The target is a putative pterin-4-alpha-carbinolamine dehydratase from Paenibacillus: MAAANKLSYDQVAVKLAGLNGWNLRDERTIEKTYECRDFKTAIDFVRRVADVAESLKHHPFIKVDDRRVTMQLSTHDAGGLTDLDFTSAVQYDGVLPVA

The starting binder is a nanobody (VHH) of 126 residues: QVQLVESGGGLVQPGGSLRLSCAASGFSFLDPDLLFLGWFRQAPGQGLEAVAAILRREDSTYYADSVKGRFTISRDNSKNTLYLQMNSLRAEDTAVYYCAANRLTGPSPVDLKYYWGQGTLVTVSS

This is the structural model for those sequences.
């Protein structure tokens, strides 16, 4: 599948406005840190994110620090951020149901 | 103090039209640090969706695929007011519509500040 088109800075600003807790790390990367209940919950969250990432064929950088999980998204082939990064962010946020 | 105040929401029949307004104060639409002015919506049980935006640096407009050809974003810089003309309304357009603006507040491209209105309800009754 061909890589998606790189978004302009203005387009990124609009797309970020629709997300909660995601921020630019740099011009090419968005990042969010999730605070899970405990370490086991954090690992379970990562496992569920991995399922979504495989489905989208698009994988985040993942860091686990005890119960904190940090996700970073970028599209290497596009040299920046694409719609796929934002679709991924929305779906990762959906992995954490309250219940 | 930056404020965005939406108006013009209401109940409308499918196929009808509404015009939303967003009066801005505390900043000018001519501010060189302004990145976008836009409309977002949130339908019951759904996430926030970008509907239309004026992209300041690109001097262009964005429309969601679901509204292209039906909705028109515009602005009146002398009145500091943003508009959304919504034509051919459908039941799926039912949502709370929010006006939003974004400014660059520092030297880094990551120094973004977002401003939001309180929203105006649009109900398209079938």
């Amino acid at each position: 599948m061909a890589a998606a088109n790189k978004l302009s800075y203005d387009q990124v600003a609009v797309k970020l406005a629709g997300l909660n807790g995601w921020n630019l790390r740099d011009e090419r990367t968005i990042e969010k840190t999730y605070e899970c209940r405990d370490f086991k919950t954090a690992i379970d969250f990562v496992r569920r994110v991995a399922d979504v990432a495989e489905s989208l064929k698009h994988h985040p950088f993942i860091k686990v620090d005890d119960r904190r999980v940090t996700m970073q998204l970028s599209t290497h082939d596009a040299g920046g951020l694409t719609d796929l990064d934002f679709t991924s962010a929305v779906q990762y946020d959906g992995v954490l149901p309250v219940a | 103090q930056v404020q965005l105040v939406e108006s013009g929401g209401g109940l409308v029949q499918p196929g009808g039209s509404l015009r939303l307004s967003c009066a801005a104060s505390g900043f000018s639409f001519l501010d060189p640090d302004l990145l976008f002015l836009g409309w977002f919506r949130q339908a019951p049980g759904q996430g926030l969706e970008a509907v239309a935006a004026i992209l300041r640096r690109e001097d262009s407009t964005y429309y969601a695929d679901s509204v292209k050809g039906r909705f028109t974003i515009s602005r009146d810089n002398s009145k500091n007011t943003l508009y959304l003309q919504m034509n051919s309304l459908r039941a799926e357009d039912t949502a709370v519509y929010y006006c939003a603006a974004n400014r660059l507040t520092g030297p880094s491209p990551v120094d973004l500040k977002y401003y939001w209105g309180q929203g105006t309800l649009v109900t398209v009754s079938s």

The site is a helical stretch of the target that includes Y9, D10, A13, V14 and A17, along with strand residues L24 to D26 and loop residues S8 and E27. Numbering runs sequentially along each chain and follows no antibody scheme. Every mutation is in the binder and is made on the best design so far. All structures, and all gains, losses and neutral results, are computed rather than measured.

What does P109→H do in CDR3?

Prediction: The mutation is expected to be harmless, but it is not kept. Histidine preserves the backbone hydrogen bond to target Y9 and the contact with target E27. Proline's packing against Y9 is lost at little apparent cost.

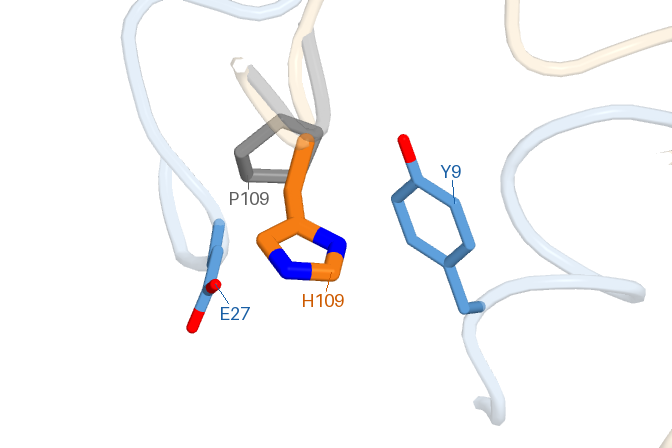
P109→H beside target Y9 and E27, with the old side chain in gray, the new one in orange and target residues in blue. Throughout, dashed lines are the polar contacts of just the one model drawn; a bond that most other predictions lack is treated as absent in the text.

How does L35→V in CDR1 affect binding?

Prediction: This design is predicted to bind more tightly and becomes the best so far. Leucine rests against target Y9, whereas valine meets both Y9 and D10, and binder R57 also gains contact with Y9. The shorter side chain may let the loops settle closer to the helix.

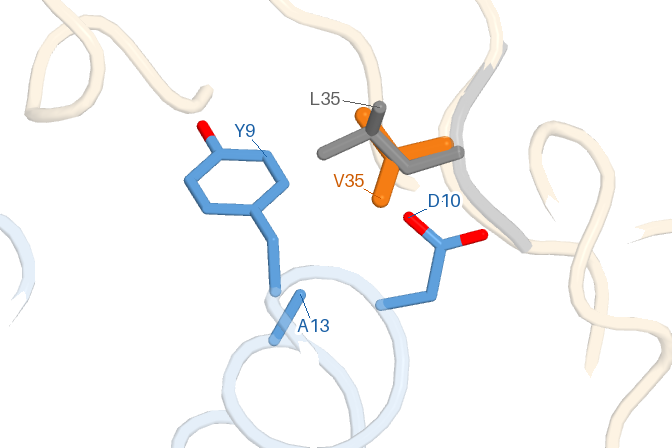
L35→V beside target Y9, D10 and A13.

What happens with V35→A at the same position?

Prediction: Alanine is expected to hurt badly, so valine stays. Valine touches target Y9 and D10, but the alanine design cannot be placed reliably on the target, leaving no new contacts to compare. A lone methyl group may be too small here.

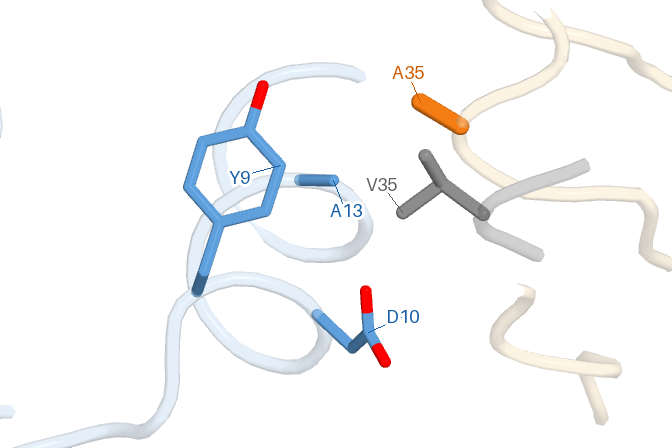
V35→A beside target Y9, D10 and A13.

What is the effect of R56→M in CDR2?

Prediction: The mutation is predicted to be helpful and is carried forward. In the best design so far, arginine only grazes target D10. Methionine restores a backbone hydrogen bond to D10 seen in the starting design, although binder L48 loses contact with target G18. Since the bond involves backbone, the benefit may come from how the loop sits.

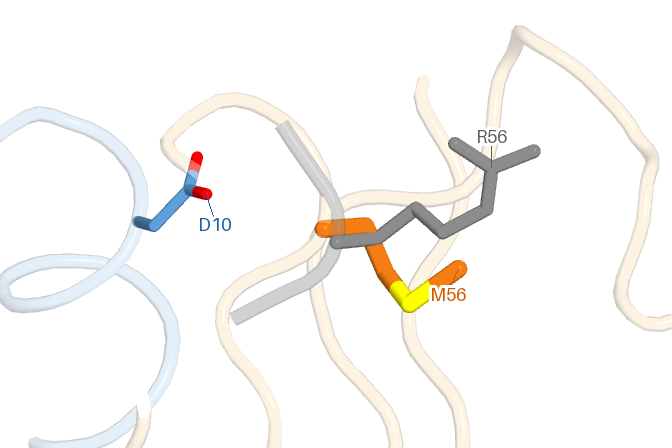
R56→M beside target D10.

How does F36→I fare in CDR1?

Prediction: This design is predicted to bind more weakly and is set aside. Isoleucine touches target A13 and V14 as phenylalanine does, but binder Y114 stops packing against A13. The broad ring probably covers these small hydrophobic residues better and may help position Y114.

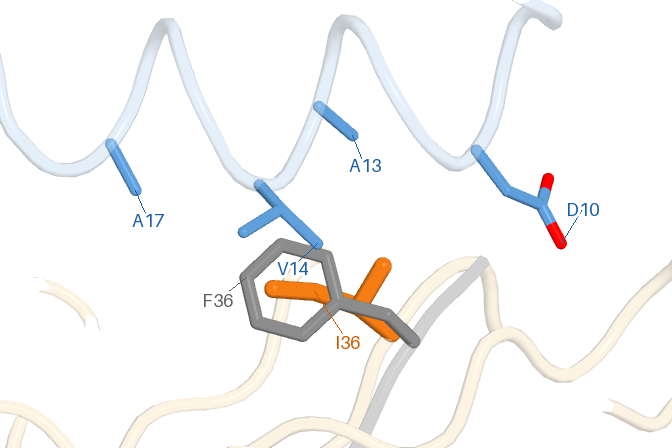
F36→I beside target D10, A13, V14 and A17.

Does L104→I in CDR3 change anything?

Prediction: Binding is expected to stay about the same, and leucine remains. Isoleucine turns a glancing contact with target Y9 into fuller packing, but the added contact brings no clear advantage.

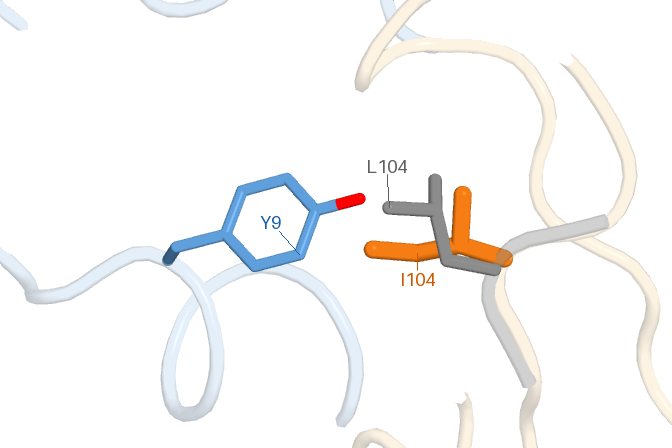
L104→I beside target Y9.

What follows from L112→M, also in CDR3?

Prediction: Methionine is expected to help, and this becomes the best design so far. Just before the mutation, leucine packs only against target Y9, while methionine reaches Y9, A13 and L24. Its longer, flexible side chain seems suited to the hydrophobic surface between the target's helix and strand.

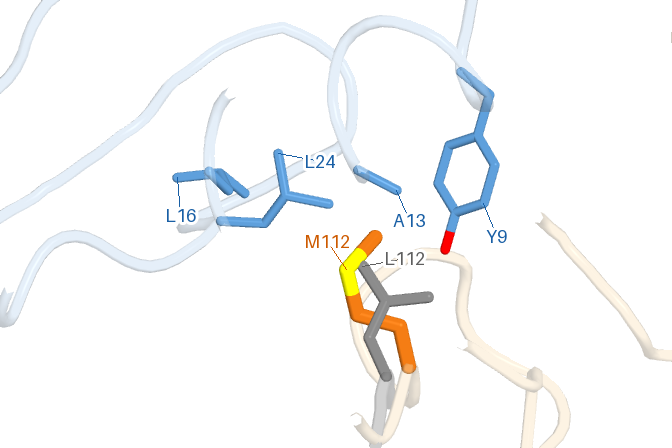
L112→M beside target Y9, A13, L16 and L24.

How does the interface respond to Y114→W in CDR3?

Prediction: The mutation is predicted to be very harmful and is dropped. Tyrosine lies against target A13 and A17 and hydrogen-bonds to the A13 backbone. With tryptophan, no dependable bound arrangement emerges. The larger ring system may not fit against the helix.

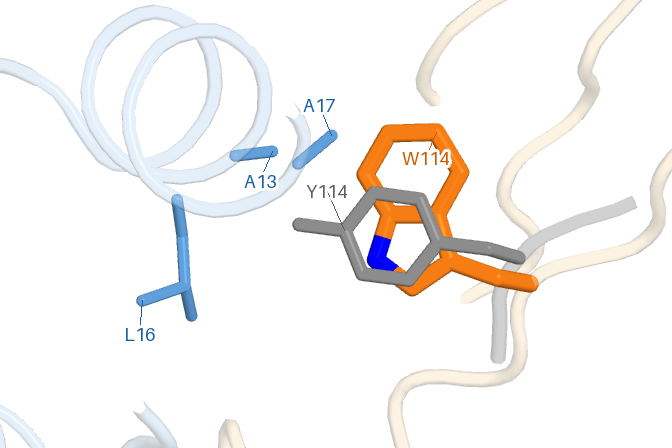
Y114→W beside target A13, L16 and A17.

What does V110→F do where CDR3 meets the target's strand?

Prediction: This design is predicted to bind much more weakly, so valine is retained. Phenylalanine keeps valine's contacts with target L24 and D26 and adds E27, while binder A53 gains contact with target V14. However, binder M112 loses target L24. The bulky ring may disrupt neighboring packing that matters more than the contacts it adds.

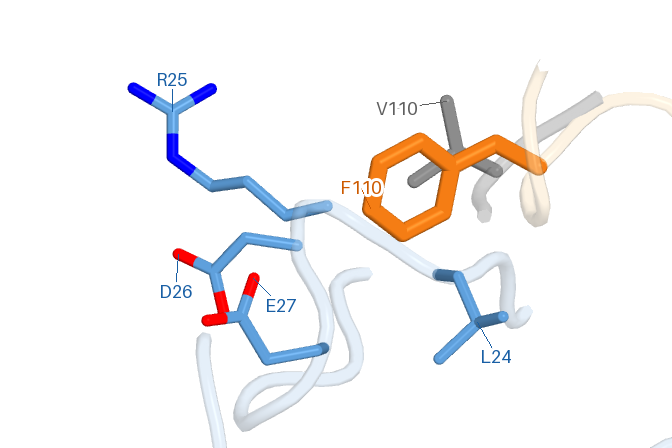
V110→F beside target L24, R25, D26 and E27.

What about Y62→I in CDR2?

Prediction: The effect is expected to be neutral, and the mutation is not adopted. Tyrosine only brushes target V14, whereas isoleucine sits against it, as binder A53 now does too. Extra coverage of V14 appears to add little.

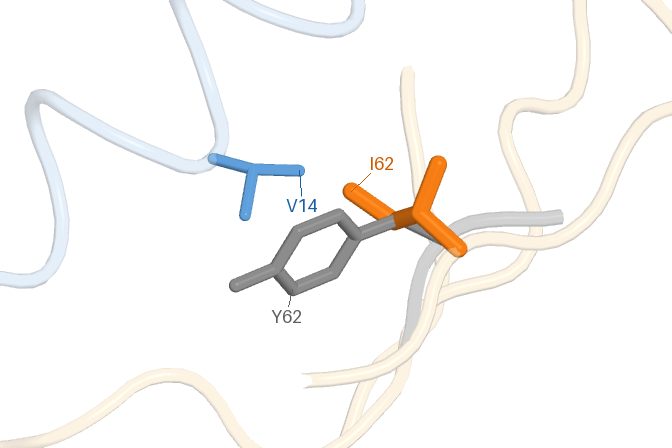
Y62→I beside target V14.

How does R57→M in CDR2 compare?

Prediction: Methionine is predicted to be harmless but no improvement, so arginine stays. Both residues contact target Y9 and D10 and make a backbone hydrogen bond to D10. This suggests that the positive charge is dispensable, even beside an aspartate.

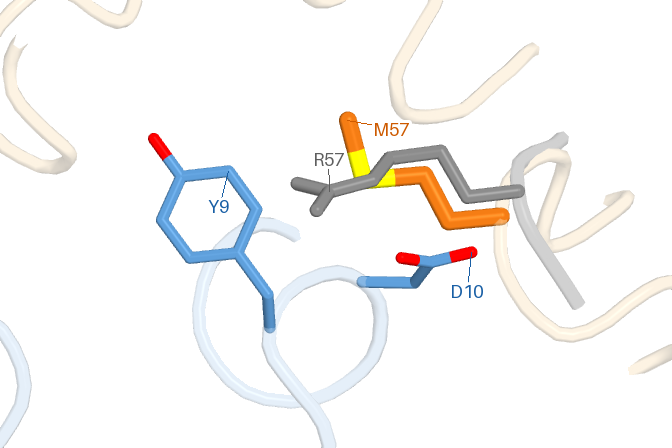
R57→M beside target Y9 and D10.

What happens with V110→P in CDR3?

Prediction: Proline is expected to hurt and is not kept. Valine touches target L24 and D26, while proline retains only L24. Its ring may cover the strand less well or constrain the loop unfavorably.

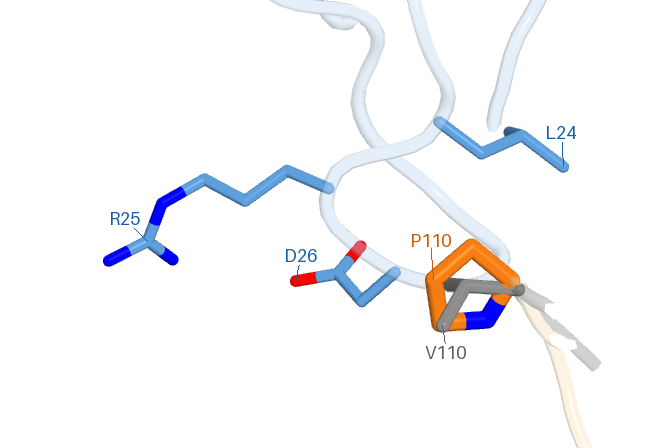
V110→P beside target L24, R25 and D26.

What is the effect of N102→Y in CDR3?

Prediction: This design is predicted to bind about as tightly, and asparagine remains. Asparagine scarcely reaches target A13, while tyrosine packs against Y9 and A13 and hydrogen-bonds to Y9. Binder F40 and A53 gain contacts with target G18 and V14 respectively, and binder R57 forms a salt bridge with target D10. Meanwhile, binder V35 and R57 lose their packing against Y9, and binder M56 loses its backbone bond to D10. The gains and losses plausibly cancel.

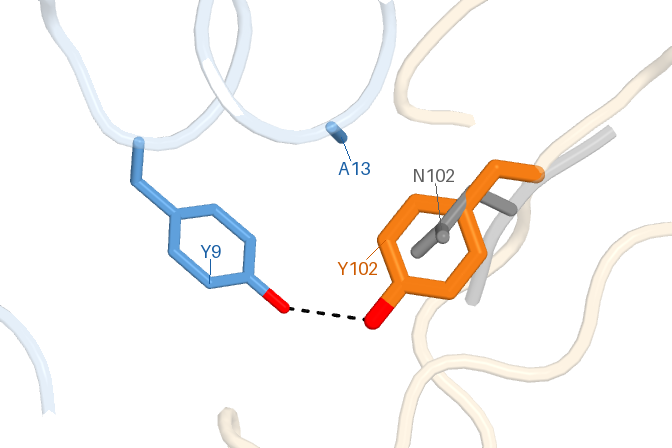
N102→Y beside target Y9 and A13.

How does F36→S in CDR1 affect binding?

Prediction: Serine is predicted to be very harmful, so phenylalanine stays. The ring covers target A13 and V14, and without it the binder's placement becomes uncertain. Together with the isoleucine result, this suggests that the patch needs a large hydrophobic partner.

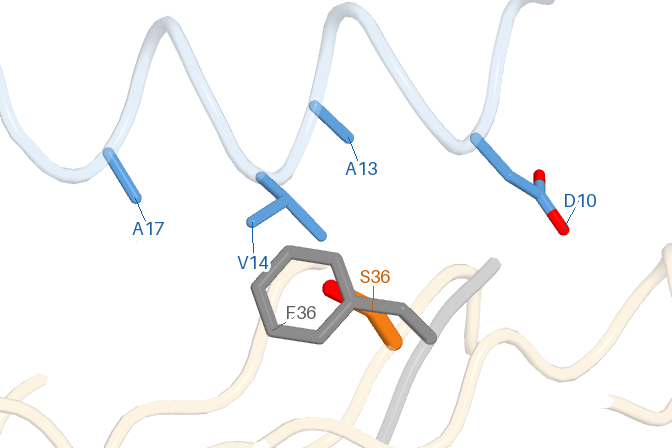
F36→S beside target D10, A13, V14 and A17.

What does V35→A do in CDR1 now that the binder carries M56 and M112?

Prediction: This design is predicted to bind more weakly, and valine is again retained. Alanine still touches target Y9 and D10, and binder N102 gains contact with target A13, but binder E58 loses its backbone hydrogen bond to D10. Valine may have the size, between alanine and leucine, that best seats the neighboring loop.

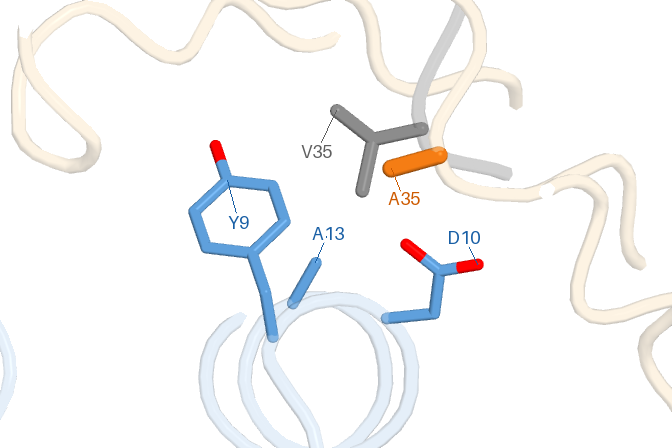
V35→A beside target Y9, D10 and A13.

How does Y114→A fare in CDR3?

Prediction: Alanine is expected to be harmless, though it is not carried forward. It has no lasting contact with the target, giving up tyrosine's hydrogen bond to A13 and its packing against A13 and A17. Binder F36 and F40 gain contacts with target A17 and G18 respectively, which may compensate. Tryptophan's penalty here therefore seems to come from bulk more than from a lost hydrogen bond.

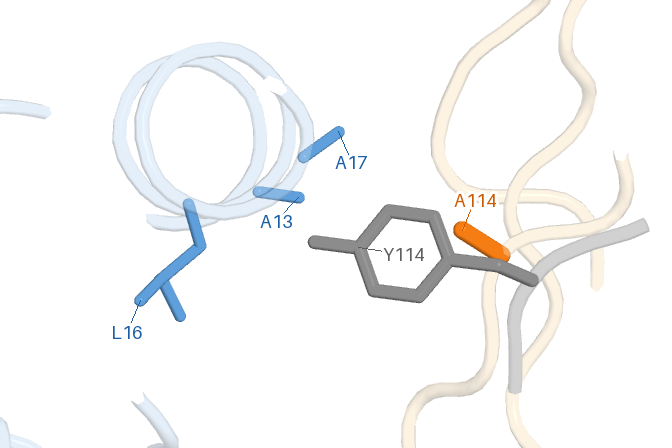
Y114→A beside target A13, L16 and A17.

The best design overall is L35→V + R56→M + L112→M. It is predicted to bind much more tightly than the start, and its interface is modelled with confidence.

Its sequence is: QVQLVESGGGLVQPGGSLRLSCAASGFSFLDPDLVFLGWFRQAPGQGLEAVAAILMREDSTYYADSVKGRFTISRDNSKNTLYLQMNSLRAEDTAVYYCAANRLTGPSPVDMKYYWGQGTLVTVSS

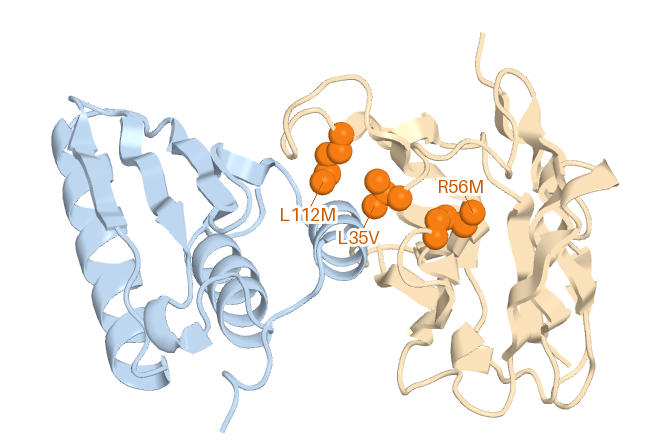
The whole complex, with the target in pale blue, the binder in pale orange and the side chains of L35→V + R56→M + L112→M as orange spheres.

Against this target, the predictions favor a binder that surrounds Y9 with well-fitted hydrophobic side chains and holds D10 through backbone hydrogen bonds. Binder V35, L104 and M112 supply that packing, with valine preferred to leucine or alanine at 35, and methionine at 112 reaching across to target L24. Binder positions 56 to 58 supply the bonds to D10, and E58 also bonds to target S8. Positive charge appears unnecessary in this loop, since methionine is preferred to arginine at 56 and matches it at 57.

Farther along the helix, the predictions favor a large aromatic residue at binder position 36 over target A13 and V14, while binder framework residues F40 and W116 cover A17. At the strand, they favor a compact valine at binder position 110 against target L24 and D26. Binder positions 62, 102, 104 and 109 tolerate the mutations tried, and 114 tolerates alanine. The changes to avoid are alanine at 35, isoleucine or serine at 36, phenylalanine or proline at 110, and tryptophan at 114. Added contacts alone are a poor guide, especially when they displace existing ones around target Y9, D10 and L24.